# Designing a minibinder against bacterial 6-carboxy-5,6,7,8-tetrahydropterin synthase

The binder covers a surface of 6-carboxy-5,6,7,8-tetrahydropterin synthase built from a long loop, the strands on either side of it, and a second loop leading into a helix. The patch mixes exposed backbone with hydrophobic side chains and a few positive charges.

Target sequence: MSYTIKIRQRFSAAHFLRSYKGKCESIHGHNYIVEVCLRGDKLKKIGLLYDFNEVKEAIKKILPDHQLLNKTLSFNPTCENLARYFYDKLKKNYPVTKVTVWETLDTGAEYEE

Starting binder, 89 residues: GEEEDFEELITLMFGGGGDSDPDIVFEALSNLSDEELEKLMEDFIEQNGVSPEQVQKLREKYKNNPKYQKLYRRMRRVYRRYRRRKRQQ

The two are predicted to dock like this:
């Protein structure tokens, strides 16, 4: 028996993508939604798996808010790559099972192990 | 000339995001150093494919909106410095 908690955070950032021939597409700004799932089987005495505010702050610290992602990150900033990047960062301190990144309300990607 | 070339560059950098929020883009670029901004511009310099209509729309947006004018003037200064260095090569 286990519990999963889910936390969503928003950040805004700009990026551009390169075509396979190296041409740059125009710079786009997105309002991203990041959802993080944590799993555990033992609650604290008060019935919490984790304090949501503590987890929100940990997530907020790694979000590249108001930045040009191509400069801040060493990889092509697709939703797929962002989801894995956030997963890897958070897994160091939390039992993360899944990270989902939406670049619009309609489109996104997720990484799970 | 140089000013027209700069306006085409700005149009290439900002002109393709129809649903994109320009405030997000401008804030992100405002956080770059002049050196980083120059390197970004180099990625777009010499790309083609903007119409005079596209250039005019973006010109009016930037010149008529004080929110963007600070970044616009900074980018123009960085671009002119880049062009000066290239003329000396």
């Amino acid at each position: 028996m286990s519990y999963t908690i889910k936390i969503r955070q928003r950040f805004s950032a700009a990026h551009f993508l390169r075509s396979y021939k190296g041409k740059c597409e125009s710079i786009h700004g997105h309002n991203y939604i990041v959802e993080v799932c944590l799993r555990g089987d033992k609650l604290k005495k008060i019935g919490l798996l984790y304090d949501f505010n503590e987890v929100k702050e940990a997530i907020k610290k790694i979000l590249p808010d108001h930045q040009l992602l191509n400069k801040t990150l060493s990889f092509n900033p697709t939703c797929e790559n962002l989801a894995r990047y956030f997963y890897d960062k958070l897994k160091k301190n939390y039992p993360v099972t899944k990270v989902t990144v939406w670049e619009t309300l309609d489109t996104g990607a997720e990484y799970e192990e | 000339g140089e000013e027209e070339d700069f306006e085409e560059l700005i149009t290439l950098m900002f002109g393709g995001g129809g649903d994109s929020d320009p405030d997000i883009v401008f804030e992100a670029l405002s956080n770059l150093s002049d050196e980083e901004l120059e390197k970004l511009m180099e990625d777009f310099i010499e790309q083609n494919g903007v119409s005079p209509e596209q250039v005019q729309k973006l010109r009016e947006k930037y010149k008529n909106n004080p929110k963007y004018q600070k970044l616009y003037r900074r980018m123009r200064r960085v671009y002119r410095r880049y062009r000066r260095r290239k003329r000396q090569q």

At the start, the binder's first helix and the following loop hydrogen-bond along target Ser26 to Gly29. Its second helix lies against the strands and target His66 to Leu68, while its third covers target Phe16, Cys24, Ile27 and Leu68. All structures and binding effects here are computed, and none is measured experimentally.

## 1. L40F

L40F is predicted to weaken binding severely. Leu40, in the binder's third helix, normally rests against a hydrophobic cluster of target Phe16, Ile27 and Leu68. With phenylalanine there, the model cannot place the binder reliably. The rigid ring may be too large for the space, though there are no dependable contacts to check this against.

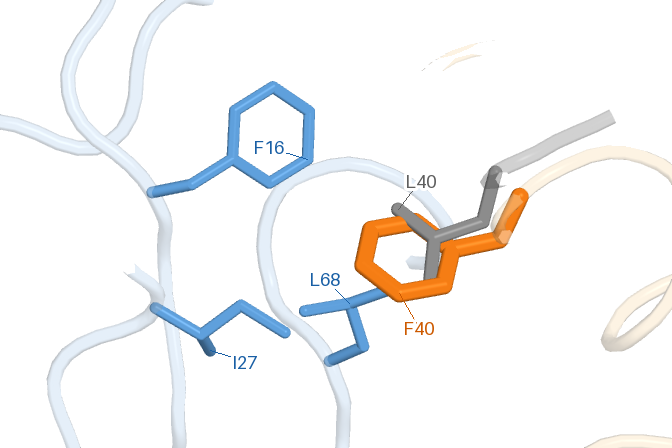
L40F near target Phe16, Ile27 and Leu68, with the old side chain gray, the new one orange and target residues blue. Throughout, dashed lines are the polar contacts of just the one model drawn; the description keeps to bonds found in a majority of the models.

## 2. L40F/F44Y

The pair L40F/F44Y gives a large predicted loss, again without a trustworthy binding pose. Binder Phe44 sits one turn beyond Leu40, against target Phe16, Cys24 and Ile27, and tyrosine adds a hydroxyl to that greasy contact. Since L40F is already so damaging in the model, the tyrosine cannot be judged separately.

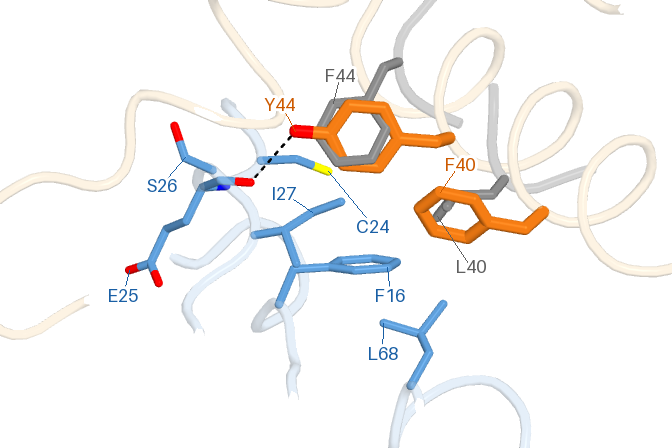
L40F/F44Y with target Phe16, Cys24, Glu25, Ser26, Ile27 and Leu68.

## 3. F14H/A28H

F14H/A28H is predicted to impair binding greatly. Binder Phe14, in the first helix, only grazes target Ser26 and Ile27, while Ala28, in the second, touches target Gln67. The mutant has no well-defined docking position. One histidine could disturb the binder's own packing, or the other could fit the interface poorly.

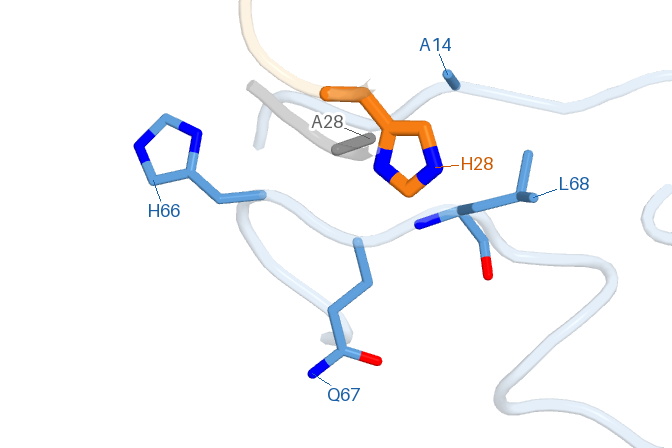
A28H beside target Ala14, His66, Gln67 and Leu68.

## 4. G15T/A28F

G15T/A28F is expected to reduce affinity sharply, and the binder's placement is again uncertain. Threonine restricts the loop backbone at binder Gly15, which brushes target Ser26. Phenylalanine puts a big ring where Ala28 meets target Gln67. Either could be responsible, and the starting sequence remains the best design so far.

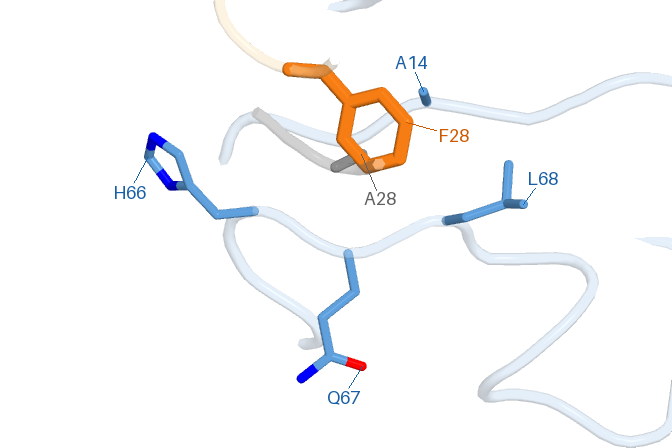
A28F beside target Ala14, His66, Gln67 and Leu68.

## 5. L29N

L29N is predicted to be neutral and is not kept. Leu29, in the binder's second helix, contacts target Ile27 and Leu68, which the smaller, polar asparagine hardly reaches. Meanwhile, binder Gly17 and Asp19 gain backbone hydrogen bonds to target His28 and His30, respectively, and Asp19 meets target Thr104. These additions may offset the missing hydrophobic contact.

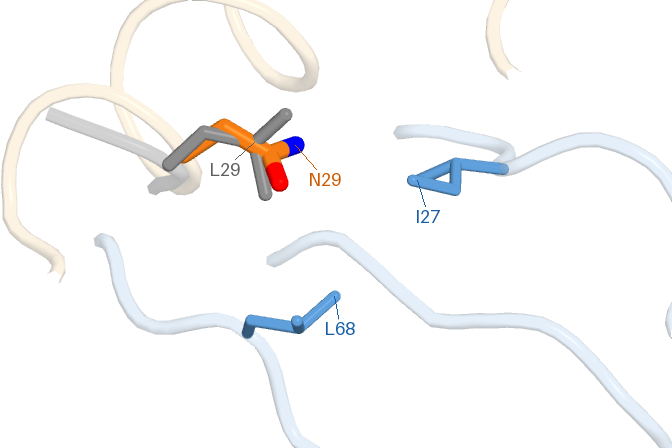
L29N next to target Ile27 and Leu68.

## 6. G15Y/S20N

For G15Y/S20N, the result is a predicted loss. Both sites lie in the binder's first loop. Tyr15 gains a backbone hydrogen bond to target Ser26. Asn20 keeps the serine's contact with target His28 and its bond to the Gly29 backbone, and adds a bond to the Ile27 backbone. The contacts do not explain the outcome, a reminder that extra hydrogen bonds need not improve a design.

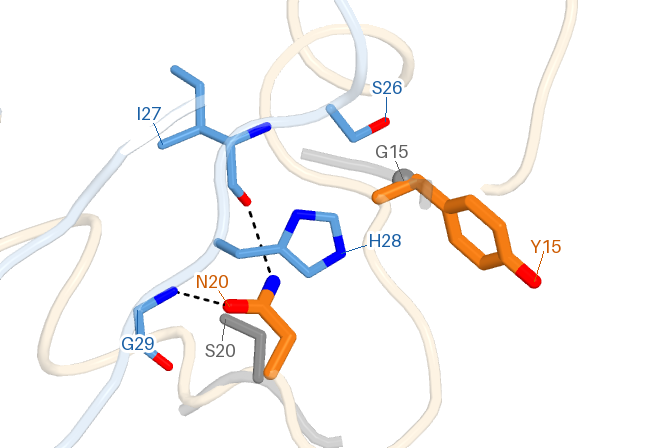
G15Y/S20N along target Ser26, Ile27, His28 and Gly29.

## 7. A28I/G49N

A28I/G49N is predicted to strengthen binding and becomes the best design so far. Where binder Ala28 reaches only target Gln67, isoleucine also touches Ala13, Ala14, His66 and Leu68, spanning the strand and the second loop. Binder Asp19 picks up target Thr104, although Leu29 and Leu32 leave target Leu68 and Asn31 loses its bond to the target His66 backbone.

Binder loop position 49 has no lasting target contact before or after. A better-filled hollow at position 28 is therefore the likelier explanation, but the mutations are not tested apart. Both carry forward.

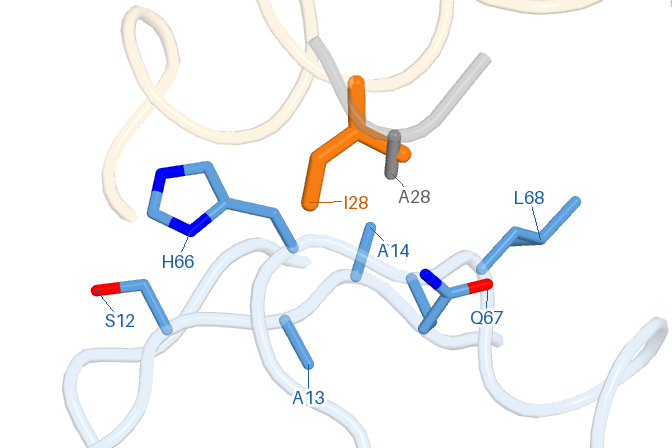
A28I among target Ser12, Ala13, Ala14, His66, Gln67 and Leu68.

## 8. D43W

D43W is predicted to be deleterious. Asp43, in the binder's third helix, touches target Phe16 and forms a salt bridge with Arg18. Tryptophan keeps the former contact but cannot pair with the charge. Binder Gln47 also loses its contact with target Lys23 and its bond to the Cys24 backbone. An acid seems to suit this positively charged edge better than a bulky aromatic.

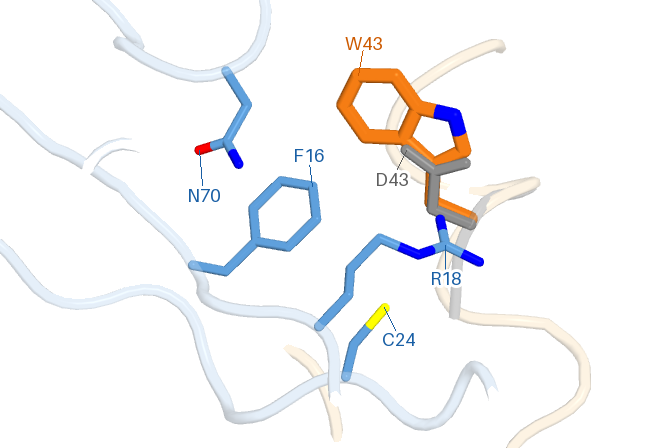
D43W with target Phe16, Arg18, Cys24 and Asn70.

## 9. L40M

L40M is expected to reduce affinity greatly, even though methionine touches the same target residues, Phe16, Ile27 and Leu68. The surroundings shift: binder Phe44 and Gln47 gain target Glu25 and Arg18, respectively, but the Asp43 salt bridge disappears, Ile24 leaves target Ala13, and Gln47 leaves target Lys23. Together with L40F, this suggests that leucine's compact, branched shape matters beyond its hydrophobicity.

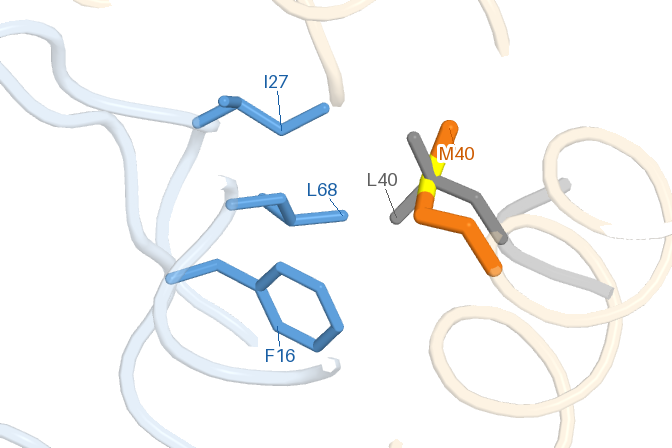
L40M against target Phe16, Ile27 and Leu68.

## 10. I28F/N48Y

A large predicted loss follows from I28F/N48Y. Binder Phe28 retains target Ala14, Gln67 and Leu68 but misses Ala13 and His66. In the loop after the third helix, Tyr48 gives up the asparagine's hydrogen bond to target Lys23. Binder Ile24 slides from target Ser12 and Ala13 to Asn31, and Gly16 loses its backbone bond to target Ser26. The ring at 28 may displace the second helix, but either mutation could contribute.

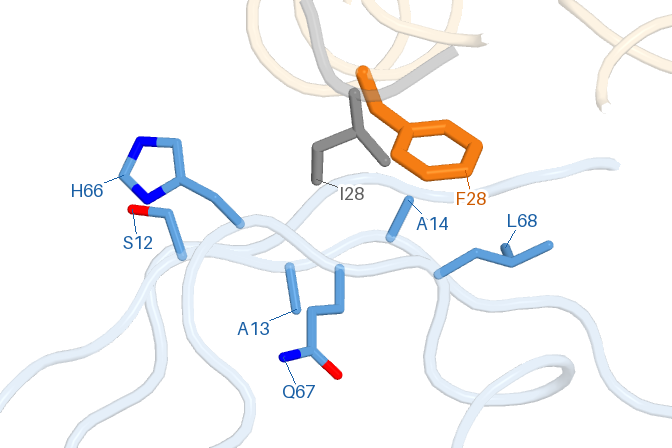
I28F among target Ser12, Ala13, Ala14, His66, Gln67 and Leu68.

## 11. M13W/I24V

M13W/I24V is predicted to weaken binding drastically. Met13, in the binder's first helix, lies against target Ile27 and shares a backbone hydrogen bond with it, whereas tryptophan scarcely makes contact. In the second helix, the shorter Val24 keeps target Ser12, Ala13 and Gly29 but loses His30.

Binder Asp21 and Asn48 gain bonds to target Asn31 and the Cys24 backbone, respectively. However, Gly16 releases target Ser26, and Gln47 releases target Lys23 and Cys24. The grip on the long loop appears to suffer, with neither mutation singled out.

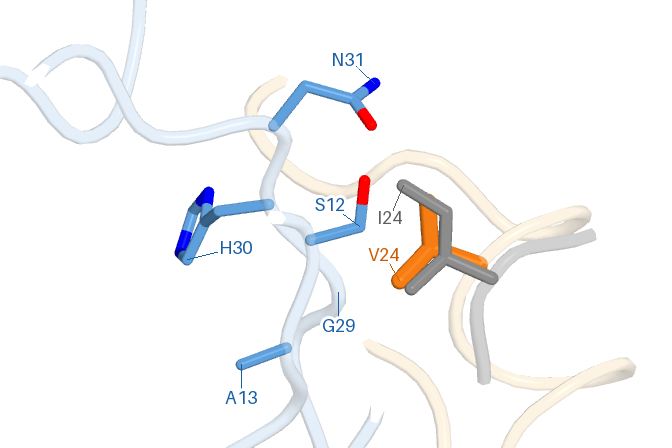
I24V near target Ser12, Ala13, Gly29, His30 and Asn31.

## 12. I28H

I28H is predicted to impair binding. Histidine still reaches target Ala13, Ala14, His66 and Gln67, but no longer Leu68. This single mutation gives direct support for isoleucine over histidine, probably because a flat, polar ring is a poorer partner for the target's alanines and leucine.

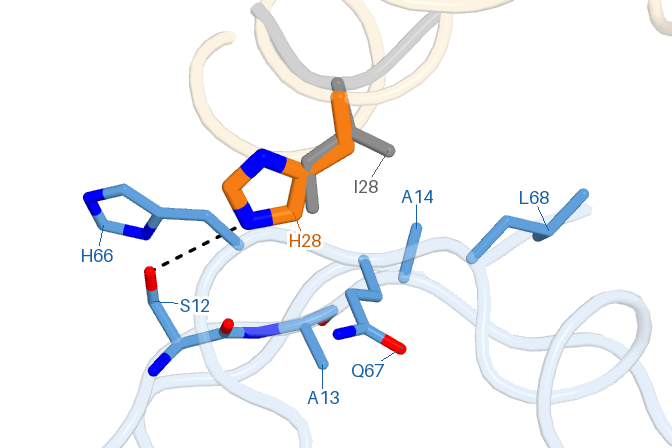
I28H among target Ser12, Ala13, Ala14, His66, Gln67 and Leu68.

## 13. M13L

M13L, conservative as it looks, is predicted to be strongly deleterious. Leucine preserves both the side-chain contact and the backbone bond with target Ile27, which binder Leu29 now touches too. The visible cost is binder Gly16's backbone bond to target Ser26. Slender, flexible methionine may let the following loop settle in a way that branched leucine or bulky tryptophan cannot, though the contacts only partly account for so large an effect.

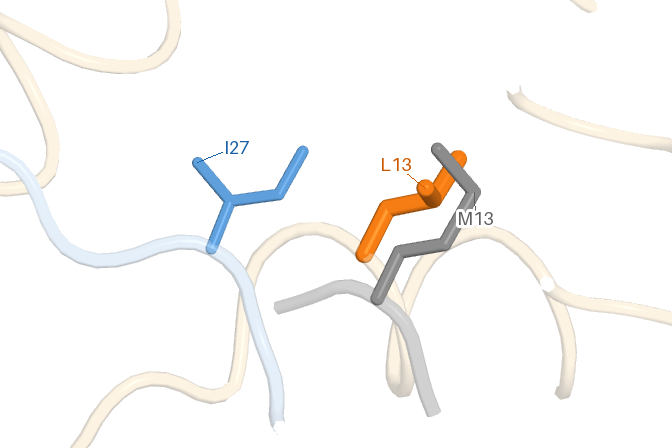
M13L beside target Ile27.

## 14. L12N

L12N is expected to enhance affinity and joins the best design so far. This position in the binder's first helix bonds to target Ser26 through its backbone, both before and after. A polar side chain might suit the end of the helix better, but the unchanged contacts offer no explanation.

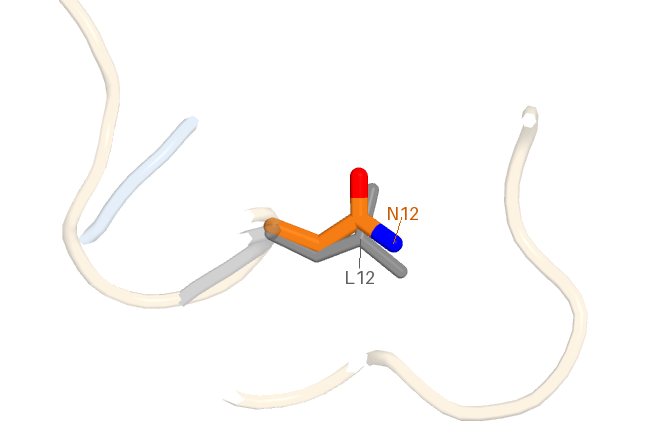
L12N, with no target residue close enough to be drawn.

## 15. K70R

K70R brings a predicted gain and is also carried forward. The site is in the binder's fifth helix, where neither lysine nor arginine makes sustained contact with the target. The positive charge is preserved. Any benefit is presumably indirect, perhaps through the binder's own fold.

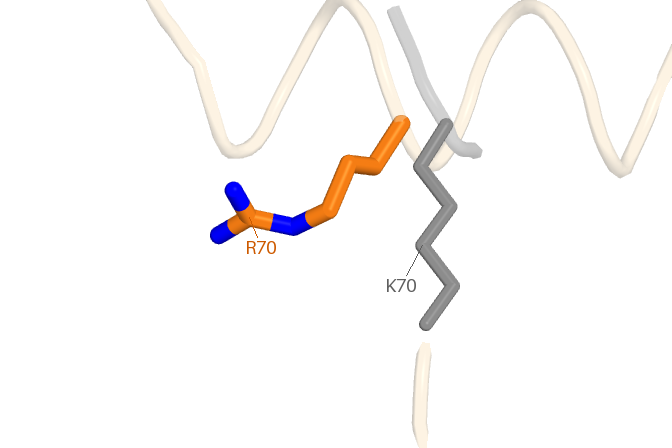
K70R, with no target residue near enough to be shown.

## 16. I28L/E36D

I28L/E36D is predicted to impair binding severely. Binder Leu28 keeps target Ala13, Ala14 and His66 but loses Gln67 and Leu68. In the third helix, Asp36 maintains the glutamate's contact with target Lys71 and adds a salt bridge to it. The lost packing is the more obvious suspect, since leucine branches farther from the backbone than isoleucine, but the shortened acid may share the blame.

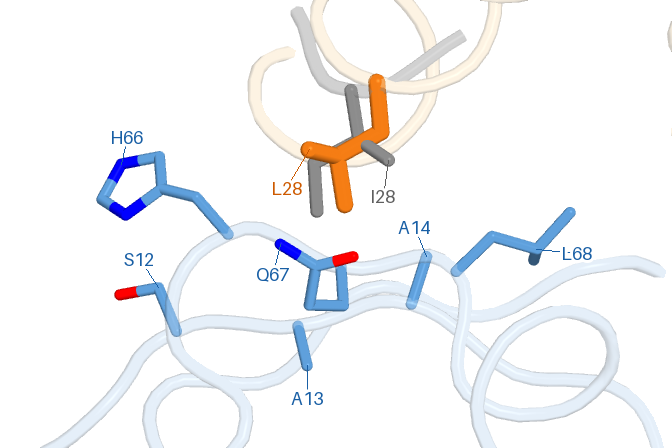
I28L among target Ser12, Ala13, Ala14, His66, Gln67 and Leu68.

## 17. G15S/D21Q

G15S/D21Q is predicted to leave binding about the same and is not adopted. In the binder's first loop, Ser15 skims target Ser26 just as glycine does. Gln21 retains the backbone hydrogen bond with target Gly29 and also packs against it, while binder Gly17 loses its backbone bond to target His28. These small changes may cancel out.

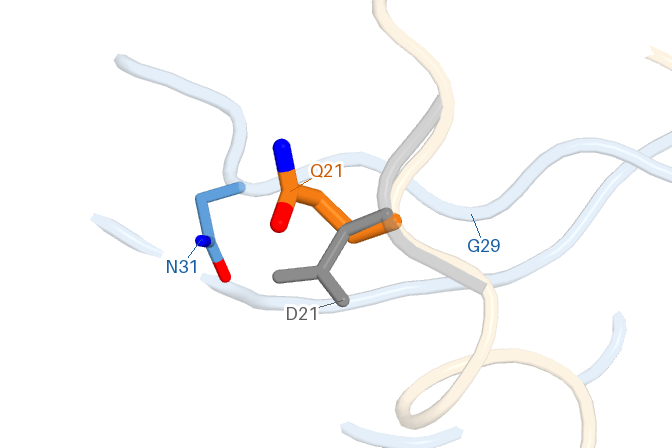
D21Q next to target Gly29 and Asn31.

## What this target wants from a binder

The best design overall carries L12N/A28I/G49N/K70R. It is predicted to bind much better than the start, with a confidently modelled interface.

Final sequence: GEEEDFEELITNMFGGGGDSDPDIVFEILSNLSDEELEKLMEDFIEQNNVSPEQVQKLREKYKNNPKYQRLYRRMRRVYRRYRRRKRQQ

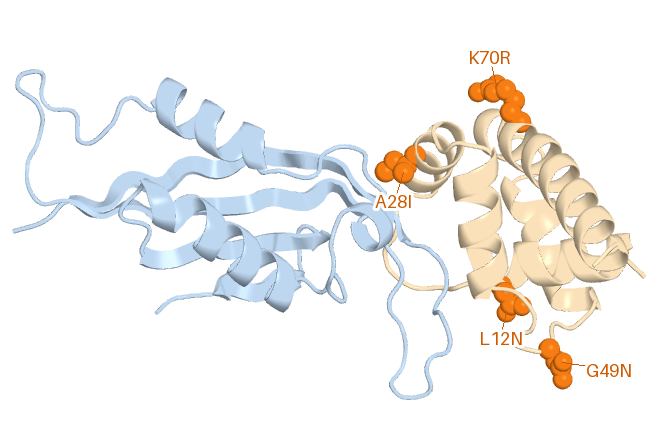
The final complex, with the target pale blue, the binder pale orange and side chains that differ from the start as orange spheres.

The predictions favor closely fitted hydrophobic side chains at the center. Binder Leu40 and Phe44 share target Phe16 and Ile27, Met13 and Val25 also contact Ile27, and Ile24 covers target Ser12, Ala13 and Gly29. Binder Ile28 bridges target Ala13 and Ala14 to His66, Gln67 and Leu68. The clearest preferences, each supported by single mutations, are methionine at 13, isoleucine at 28 and leucine at 40.

Around that center, the models favor a binder loop that follows the target closely, with Gly16 and Gly17 hydrogen-bonding to target Ser26 and His28, and Ser20 and Asp21 to Gly29. At the rim, they favor an acid at binder position 43 facing target Arg18. Binder Glu36 rests on target Lys71, and Gln47 holds target Lys23 and Cys24. Asn12 and Arg70 are predicted to help for reasons the interface does not reveal.

The predictions argue against aromatic rings at binder positions 28, 40 and 43, and against assuming that similar hydrophobic residues are interchangeable. They also discourage mutations that disturb the bond from binder Gly16 to target Ser26, as every design that loses it shows a large predicted loss.